# Design review: a minibinder for an actinomycete carrier domain protein

The target is a carrier domain-containing protein from Actinomycetes, and the sequence here may be a single domain of it. All structures below are computed models, so every effect on binding is a prediction rather than a measurement.

Target sequence: MVGVPITYEAVVDGIRVGVSRAKGVALAPEDITDSTPLWSADELGQPCLALDSLDVLELIVFLEDEYGWDLPESSIDAYDCKSVGDLATMVIEHMRGKP

Starting design: SAYQRRIAAALRYLVRKARRRGGLDPRIVGRILRKIDRIERDPRVDVLGVLAEIRRDFIELFRVAGLPGVEPYVRWTEQLTADVRAHQAFLAAN

Computed backbone of the complex, before any changes:
Amino acid sequence: MVGVPITYEAVVDGIRVGVSRAKGVALAPEDITDSTPLWSADELGQPCLALDSLDVLELIVFLEDEYGWDLPESSIDAYDCKSVGDLATMVIEHMRGKP
Amino acid sequence: SAYQRRIAAALRYLVRKARRRGGLDPRIVGRILRKIDRIERDPRVDVLGVLAEIRRDFIELFRVAGLPGVEPYVRWTEQLTADVRAHQAFLAAN
């Protein structure tokens, strides 16, 4: 059942929870913003999530399983996302633009 | 190991997404799933070697089905391979 209203903010929070689980760390809401890099620190030294590809795939599975989101096949291209905001936007666009 | 279980889960996700296409040869799907089981359950398994086999199996799966769109699956298995190599190198150094 898709009973939870899906918003950009809800997806960002889901990413925070999913990353916390994948990395075994407790991320608070203030530890993450939509500009937070997924893979490596940006040139400005902003803290990053330091995800590898396994982490990202696990995160996508978490989002699908925990929130009842049936992401389309194109979401497999999440490795092209650079920031939390990129990933959240991709999720929102895919959910709203269901094939 | 816990790491091997994570890899297996990620690969099962890829299989689940591929199966949404329909028309896949169940023999090749079964072959992939048995290889994933080996990664999950066999602590001595050559994970890199089995990943290479699985990548080739995805290519065959889409070719036999006559379906486009295998490239994301190839890219993800290549990225997982790189992650496993990095993980093994980290363990060897520490």
């Amino acid at each position: 059942m898709v009973g939870v209203p899906i918003t950009y903010e809800a997806v960002v929070d889901g990413i925070r929870v999913g990353v916390s689980r994948a990395k075994g760390v407790a991320l608070a809401p203030e530890d993450i913003t939509d500009s937070t890099p997924l893979w490596s620190a940006d040139e400005l030294g902003q803290p990053c999530l330091a995800l590898d590809s396994l982490d990202v795939l696990e995160l996508i599975v978490f989002l699908e399983d925990e929130y009842g989101w049936d992401l389309p096949e194109s979401s497999i291209d999440a490795y092209d996302c650079k920031s939390v905001g990129d990933l959240a936007t991709m999720v929102i666009e895919h959910m709203r633009g269901k094939p | 190991s816990a790491y091997q279980r994570r890899i297996a889960a990620a690969l099962r996700y890829l299989v689940r997404k591929a199966r949404r296409r329909g028309g896949l040869d169940p023999r090749i799907v079964g072959r992939i799933l048995r290889k994933i089981d080996r990664i999950e359950r066999d602590p001595r398994v050559d994970v890199l070697g089995v990943l290479a086999e699985i990548r080739r199996d995805f290519i065959e799966l889409f070719r036999v089905a006559g379906l486009p769109g295998v490239e994301p699956y190839v890219r993800w298995t290549e990225q997982l391979t790189a992650d496993v190599r990095a993980h093994q190198a980290f363990l060897a150094a520490n």

The 94-residue minibinder meets the target with helices 1 and 4. Throughout, residues belong to the binder unless labelled as the target's.

Along helix 1, Y3 and R6 rest on target L54, A10 on target L57, and Y13 across target L57, I60 and V61. R6, R16, K17, R20 and R21 pair with acidic target side chains. On helix 4, W76 lies among target S53, V56, L57, I76, A78 and Y79. Y73 and R75 reach target E73 and D77 respectively, while D83 sits beside target D52 and S53.

## Charged and aromatic contacts on helices 1 and 4

The first mutant combines R6Q and R75E. R6 forms salt bridges with target D55 and E58, while R75 pairs with target D77 and leans on target Y79. The result is a large predicted loss, and the starting design remains the incumbent. The mutant has no reliable modelled placement. Charge is a likely cause, since glutamine cannot form a salt bridge and glutamate puts an acid where the target already has one.

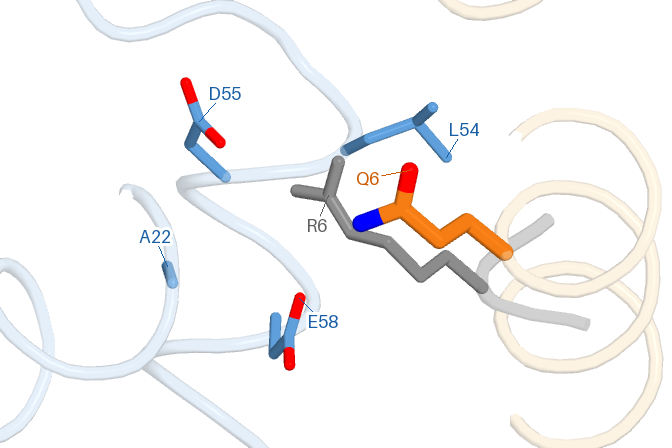
R6Q near target A22, L54, D55 and E58, with the old side chain gray, the new one orange and target residues blue. Here and below, any dashes link polar atoms that lie close in one sampled model; the discussion ignores those that don't recur across predictions.

Next come Y73W and D83H. Y73 hydrogen-bonds to target E73 and touches target I76. D83 hydrogen-bonds to the backbone of target S53 and L54, close to the like charge of target D52. Computed binding goes down. H83 gains a hydrogen bond to target D52 but gives up the backbone bonds, and W73 only grazes target E73. The lost contacts may outweigh any relief of repulsion.

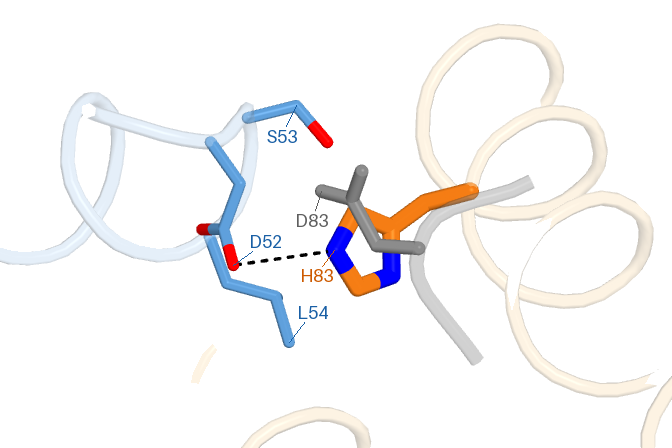
D83H beside target D52, S53 and L54.

Y3M and R16K alter a ring lying on target L54 and an arginine paired with target E64. Together they are predicted to be harmful. M3 hardly reaches target L54, K16 finds no lasting partner, and some helix 4 packing slips. Poorer cover of the target leucine is a plausible cause, though neither mutation is tested alone.

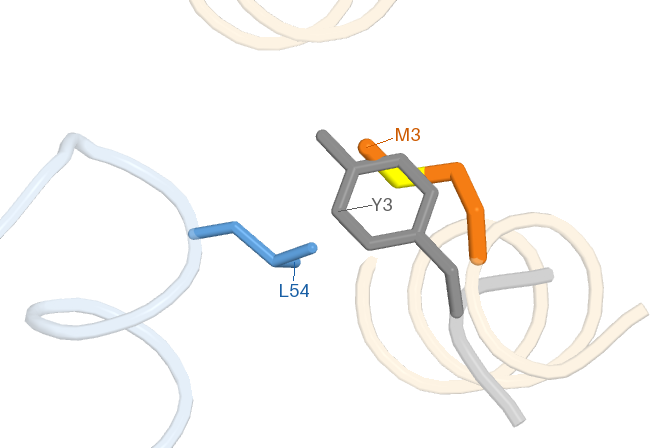
Y3M next to target L54.

R16L replaces the same partner of target E64, while Y73F removes the hydroxyl from the ring that contacts target E73 and I76. This is a predicted gain, and both mutations enter the incumbent. L16 has no stable contact with the target, and F73 rests on target E73 without a hydrogen bond. Elsewhere, L14 reaches target L57 and P72 meets target E73 and S74, while Y13 and K17 lose some packing. The mutated residues' own contacts do not explain the gain, but the R16 salt bridge appears dispensable.

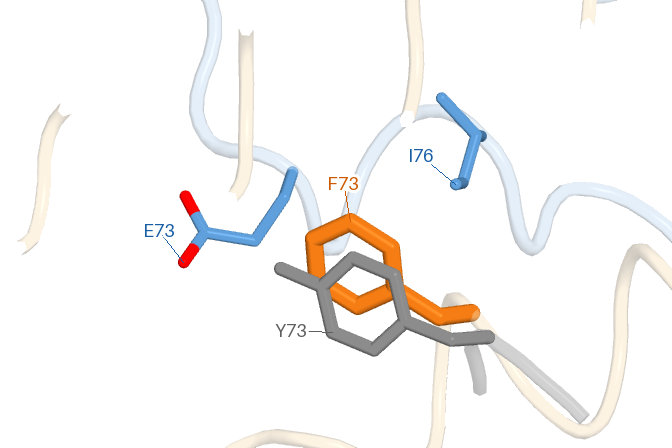
Y73F with target E73 and I76.

## Around target L54, L57 and I76

L14M and L80M exchange the leucines touching target L57 and L54, respectively, for methionines. Computed binding goes down sharply. M14 makes no persistent contact, M80 only skims target S53 and L54, and W76 loses a hydrogen bond to the backbone of target S53. Branched leucine may fit this surface better than the longer, more flexible methionine, even though both are nonpolar.

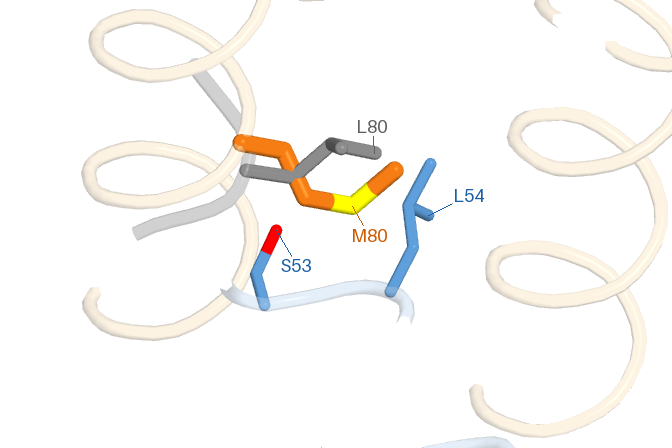
L80M beside target S53 and L54.

The next mutant carries K17R and F73Y. K17 pairs with target E64 and hydrogen-bonds to the backbone of target L71, and both K17 and F73 touch target E73. The combination is predicted to be helpful and becomes the incumbent, which now differs from the start by R16L and K17R. R17 keeps the lysine's contacts and adds target I76, while Y73 recovers its hydrogen bond to target E73 and its contact with target I76. L14 also reaches that isoleucine, and Y13 regains packing against target I60 and E64. Fuller burial of target I76 could explain the gain, with either mutation contributing.

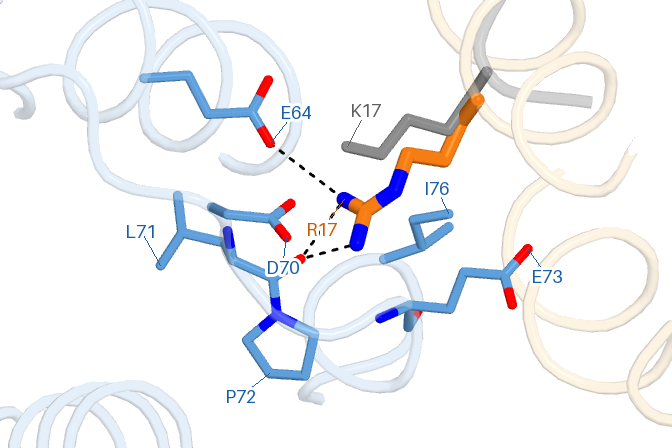
K17R among target E64, D70, L71, P72, E73 and I76.

L14M returns, this time with L80K. In the incumbent, L14 lies against target L57 and I76, and L80 against target L54. A large predicted loss follows, with no dependable model of the complex. A charged lysine is probably costly against a leucine, although L14M is shared with the earlier methionine pair and could contribute to both losses.

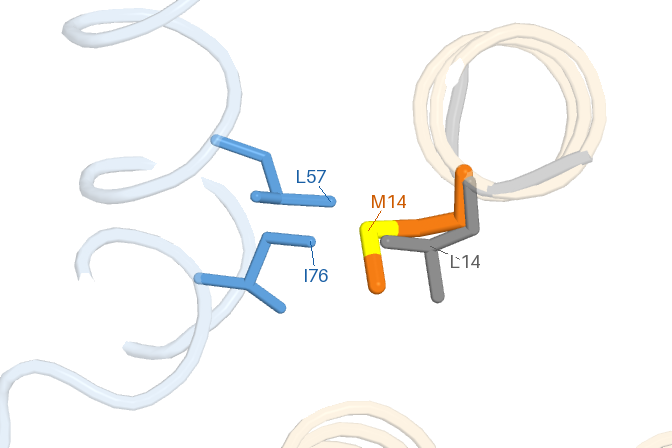
L14M, overlaid on the earlier design's pose, with target L57 and I76.

Y3I and D83H change the tyrosine beside target L54 and the aspartate that now hydrogen-bonds to the backbone and side chain of target S53. They are predicted to be very harmful. The binder's position becomes too uncertain to assign contacts. Histidine may reproduce the carboxylate's bonding geometry poorly, and isoleucine may lack the reach of the ring.

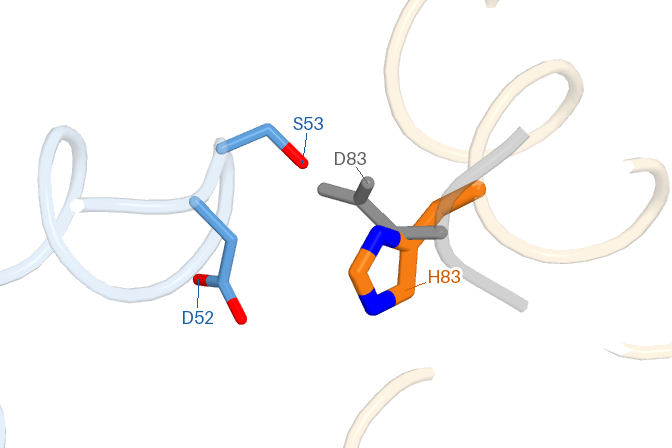
D83H next to target D52 and S53.

## The helix 1 arginines and the target's acidic surface

R6F and P72G replace the arginine that spans target L54, D55 and E58 and the proline touching target I76. Computed binding goes far down, and no clear binding arrangement emerges. Phenylalanine could cover a leucine but offers the acids no countercharge. Glycine removes packing surface and may also loosen helix 4.

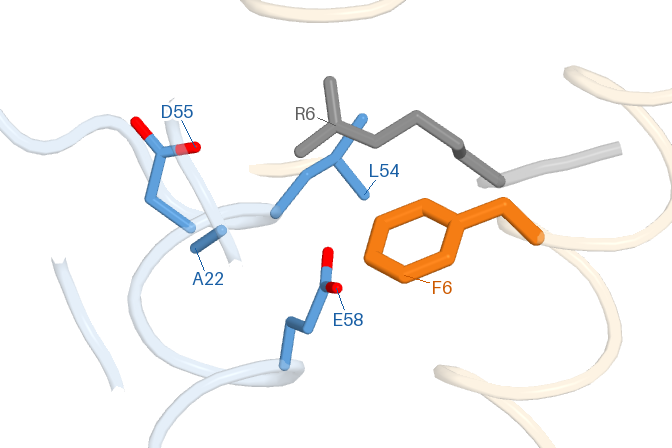
R6F with target A22, L54, D55 and E58.

R6L comes with R17E. R6 pairs with target D55 and E58, while R17 pairs with target E64, bonds to the backbone of target L71 and touches target E73 and I76. The predicted loss is large, and the mutant cannot be placed with confidence. Removing positive charge while adding a carboxylate probably works against so acidic a surface.

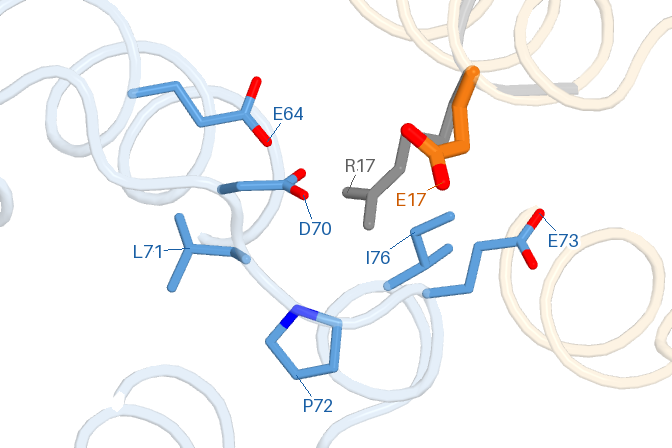
R17E, overlaid on the earlier design's pose, near target E64, D70, L71, E73 and I76.

## The middle of helix 4

W76F and Q79T both shrink side chains. In the incumbent, W76 touches target S53, L54, L57 and I76 and bonds to the backbone of target S53, while Q79 lies against target S53 and Y79. Computed binding goes up, and both mutations are carried forward. F76 contacts target S53, L57 and D77, and T79 stays on target S53. P72 now reaches target S74, and R75 bonds to that serine's backbone and rests on target Y79, although R17 loses its salt bridge to target E64. The smaller pair may let helix 4 settle more favorably, but their separate effects are unknown.

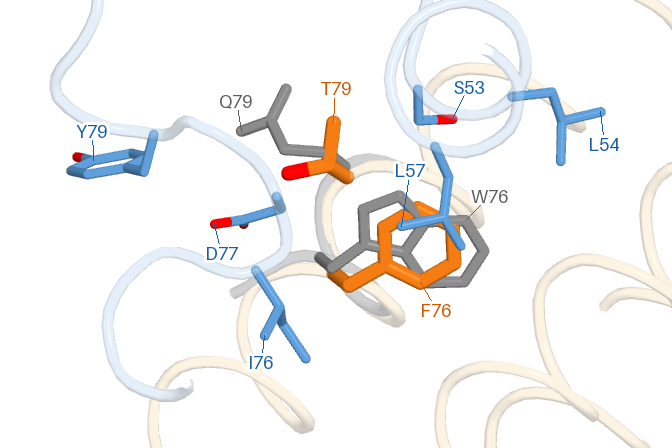
W76F and Q79T with target S53, L54, L57, I76, D77 and Y79.

R20S and F76W change an arginine paired with target E64 and D70 and the new phenylalanine on target S53, L57 and D77. This mutant is predicted to be strongly harmful. S20 has no lasting target contact. W76 spreads over target S53, V56, L57, I76 and Y79, but L14 and R17 both leave target I76. Since earlier incumbents accommodate tryptophan, the missing R20 salt bridges are a reasonable suspect, though the larger ring may also displace its neighbors.

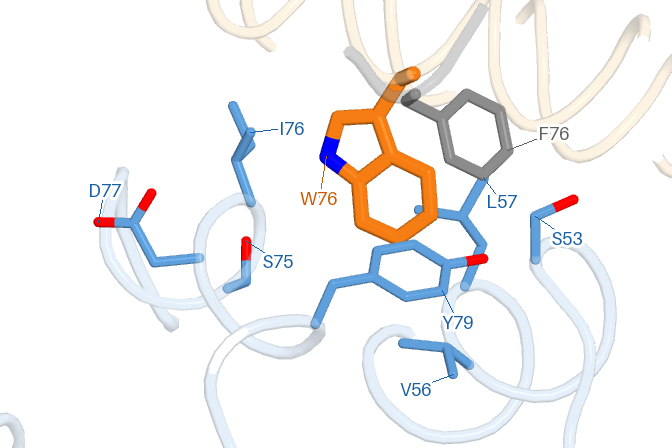
F76W among target S53, V56, L57, I76, D77 and Y79.

## Around target E64 and E73

R6L is now paired with Y13V. R6 contacts target L54, D55 and E58, while Y13 covers target L57, I60 and V61 and hydrogen-bonds to target E64. The outcome is a large predicted loss, without a trustworthy bound structure. Valine is probably too short to span that nonpolar patch, and neither new side chain can bond to the acids.

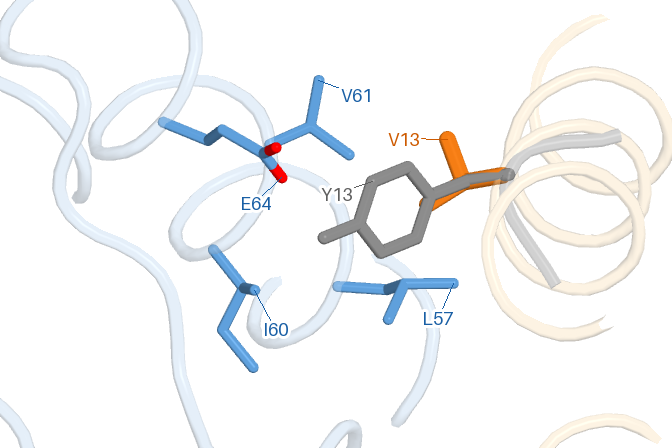
Y13V, overlaid on the earlier design's pose, with target L57, I60, V61 and E64.

Y73R and D83H replace the ring on target E73 and I76 and the aspartate bonded to target S53. Computed binding goes down steeply. Arginine could in principle pair with target E73, but the model is too uncertain to show any such contact. Loss of the ring, of the aspartate's hydrogen bonds, or of both may be responsible.

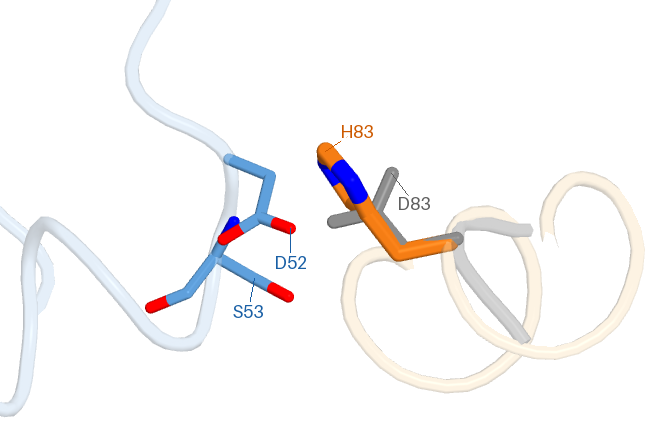
D83H, overlaid on the earlier design's pose, beside target D52 and S53.

F62L changes a helix 3 residue that just brushes target E73, and Y73P changes the tyrosine bonded to that same glutamate. The pair is predicted to be highly harmful. L62 makes no regular target contact, and P73 scarcely meets target E73 and misses target I76. The salt bridge to target E64 also passes from R20 to R17. Besides removing the ring, proline lacks a backbone NH and may distort helix 4.

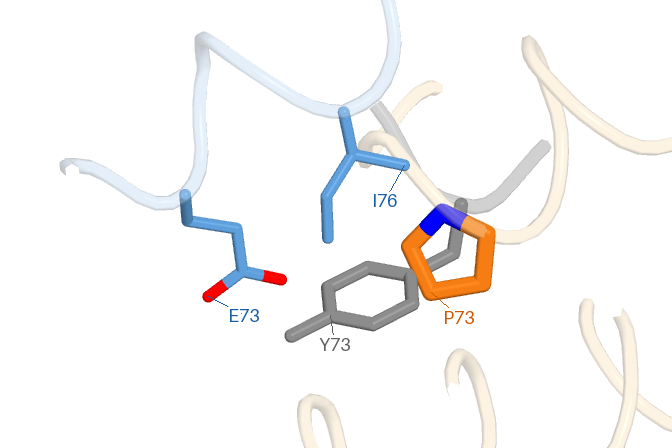
Y73P with target E73 and I76.

Y13F removes the hydroxyl that bonds to target E64, and F76V trims the side chain lying on target S53, L57 and D77. A large predicted loss results, and the binding geometry is unresolved. The hydroxyl may help orient helix 1, while valine may underfill the site on helix 4 and is less suited to a helix.

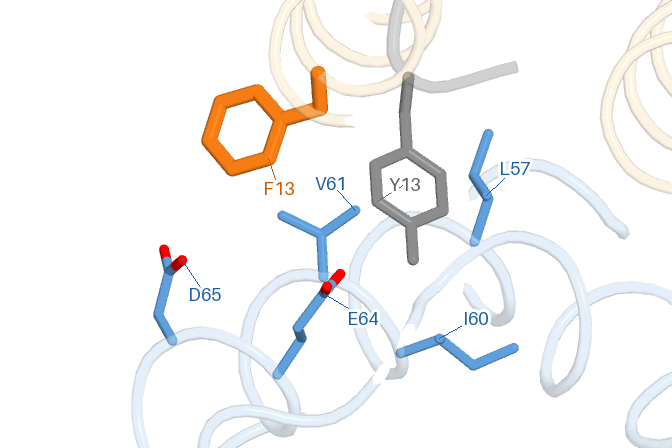
Y13F near target L57, I60, V61, E64 and D65.

R17K and T79R alter an arginine that bonds to the backbone of target L71 and touches target I76, and a threonine resting on target S53. Computed binding goes down by a wide margin, so the incumbent stands. K17 keeps the arginine's contacts and adds salt bridges to target E64 and D70. R79 pairs with target D77 and leans on target Y79, while R75 loses its hold on target S74 and Y79. Competition between R75 and R79 is possible, but the contacts do not readily explain so large a loss.

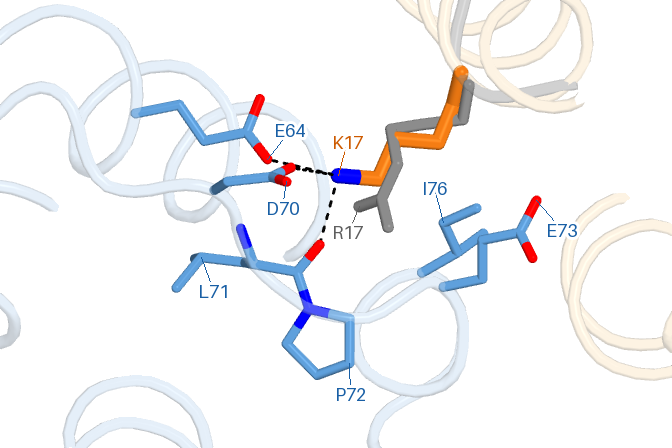
R17K among target E64, D70, L71, P72, E73 and I76.

## The whole interface

The best design overall carries R16L, K17R, W76F and Q79T. It shows a large predicted gain over the start, and its interface is modelled with confidence.

Final design: SAYQRRIAAALRYLVLRARRRGGLDPRIVGRILRKIDRIERDPRVDVLGVLAEIRRDFIELFRVAGLPGVEPYVRFTETLTADVRAHQAFLAAN

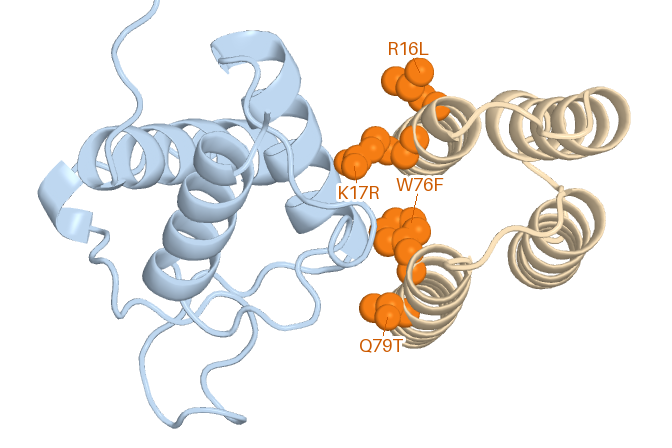
The final complex, with the target pale blue, the binder pale orange and side chains that differ from the start as orange spheres.

The predictions favor a binder that covers target L54, L57, I60, V61 and I76 with well-fitted nonpolar groups and meets the surrounding acids with positive charge. Because every mutant carries a pair of mutations, preferences at single positions are inferences.

For packing, they favor tyrosine at binder positions 3, 13 and 73, leucine at 14 and 80, and phenylalanine at 76 together with a small threonine at 79. Phenylalanine is also tolerated at 73. For polar contacts, they favor arginine at 6, 17, 20 and 75, and aspartate at 83 to bond with target S53 despite the nearby target D52. R21 pairs with target E73 but is untested, and position 16 needs no charge.

The models disfavor acids at binder positions 17 and 75, uncharged residues at 6 and 20, histidine at 83, and nonaromatic replacements for the interface rings. They also argue against methionine or lysine in place of the interface leucines, and against assuming that extra salt bridges will raise computed binding.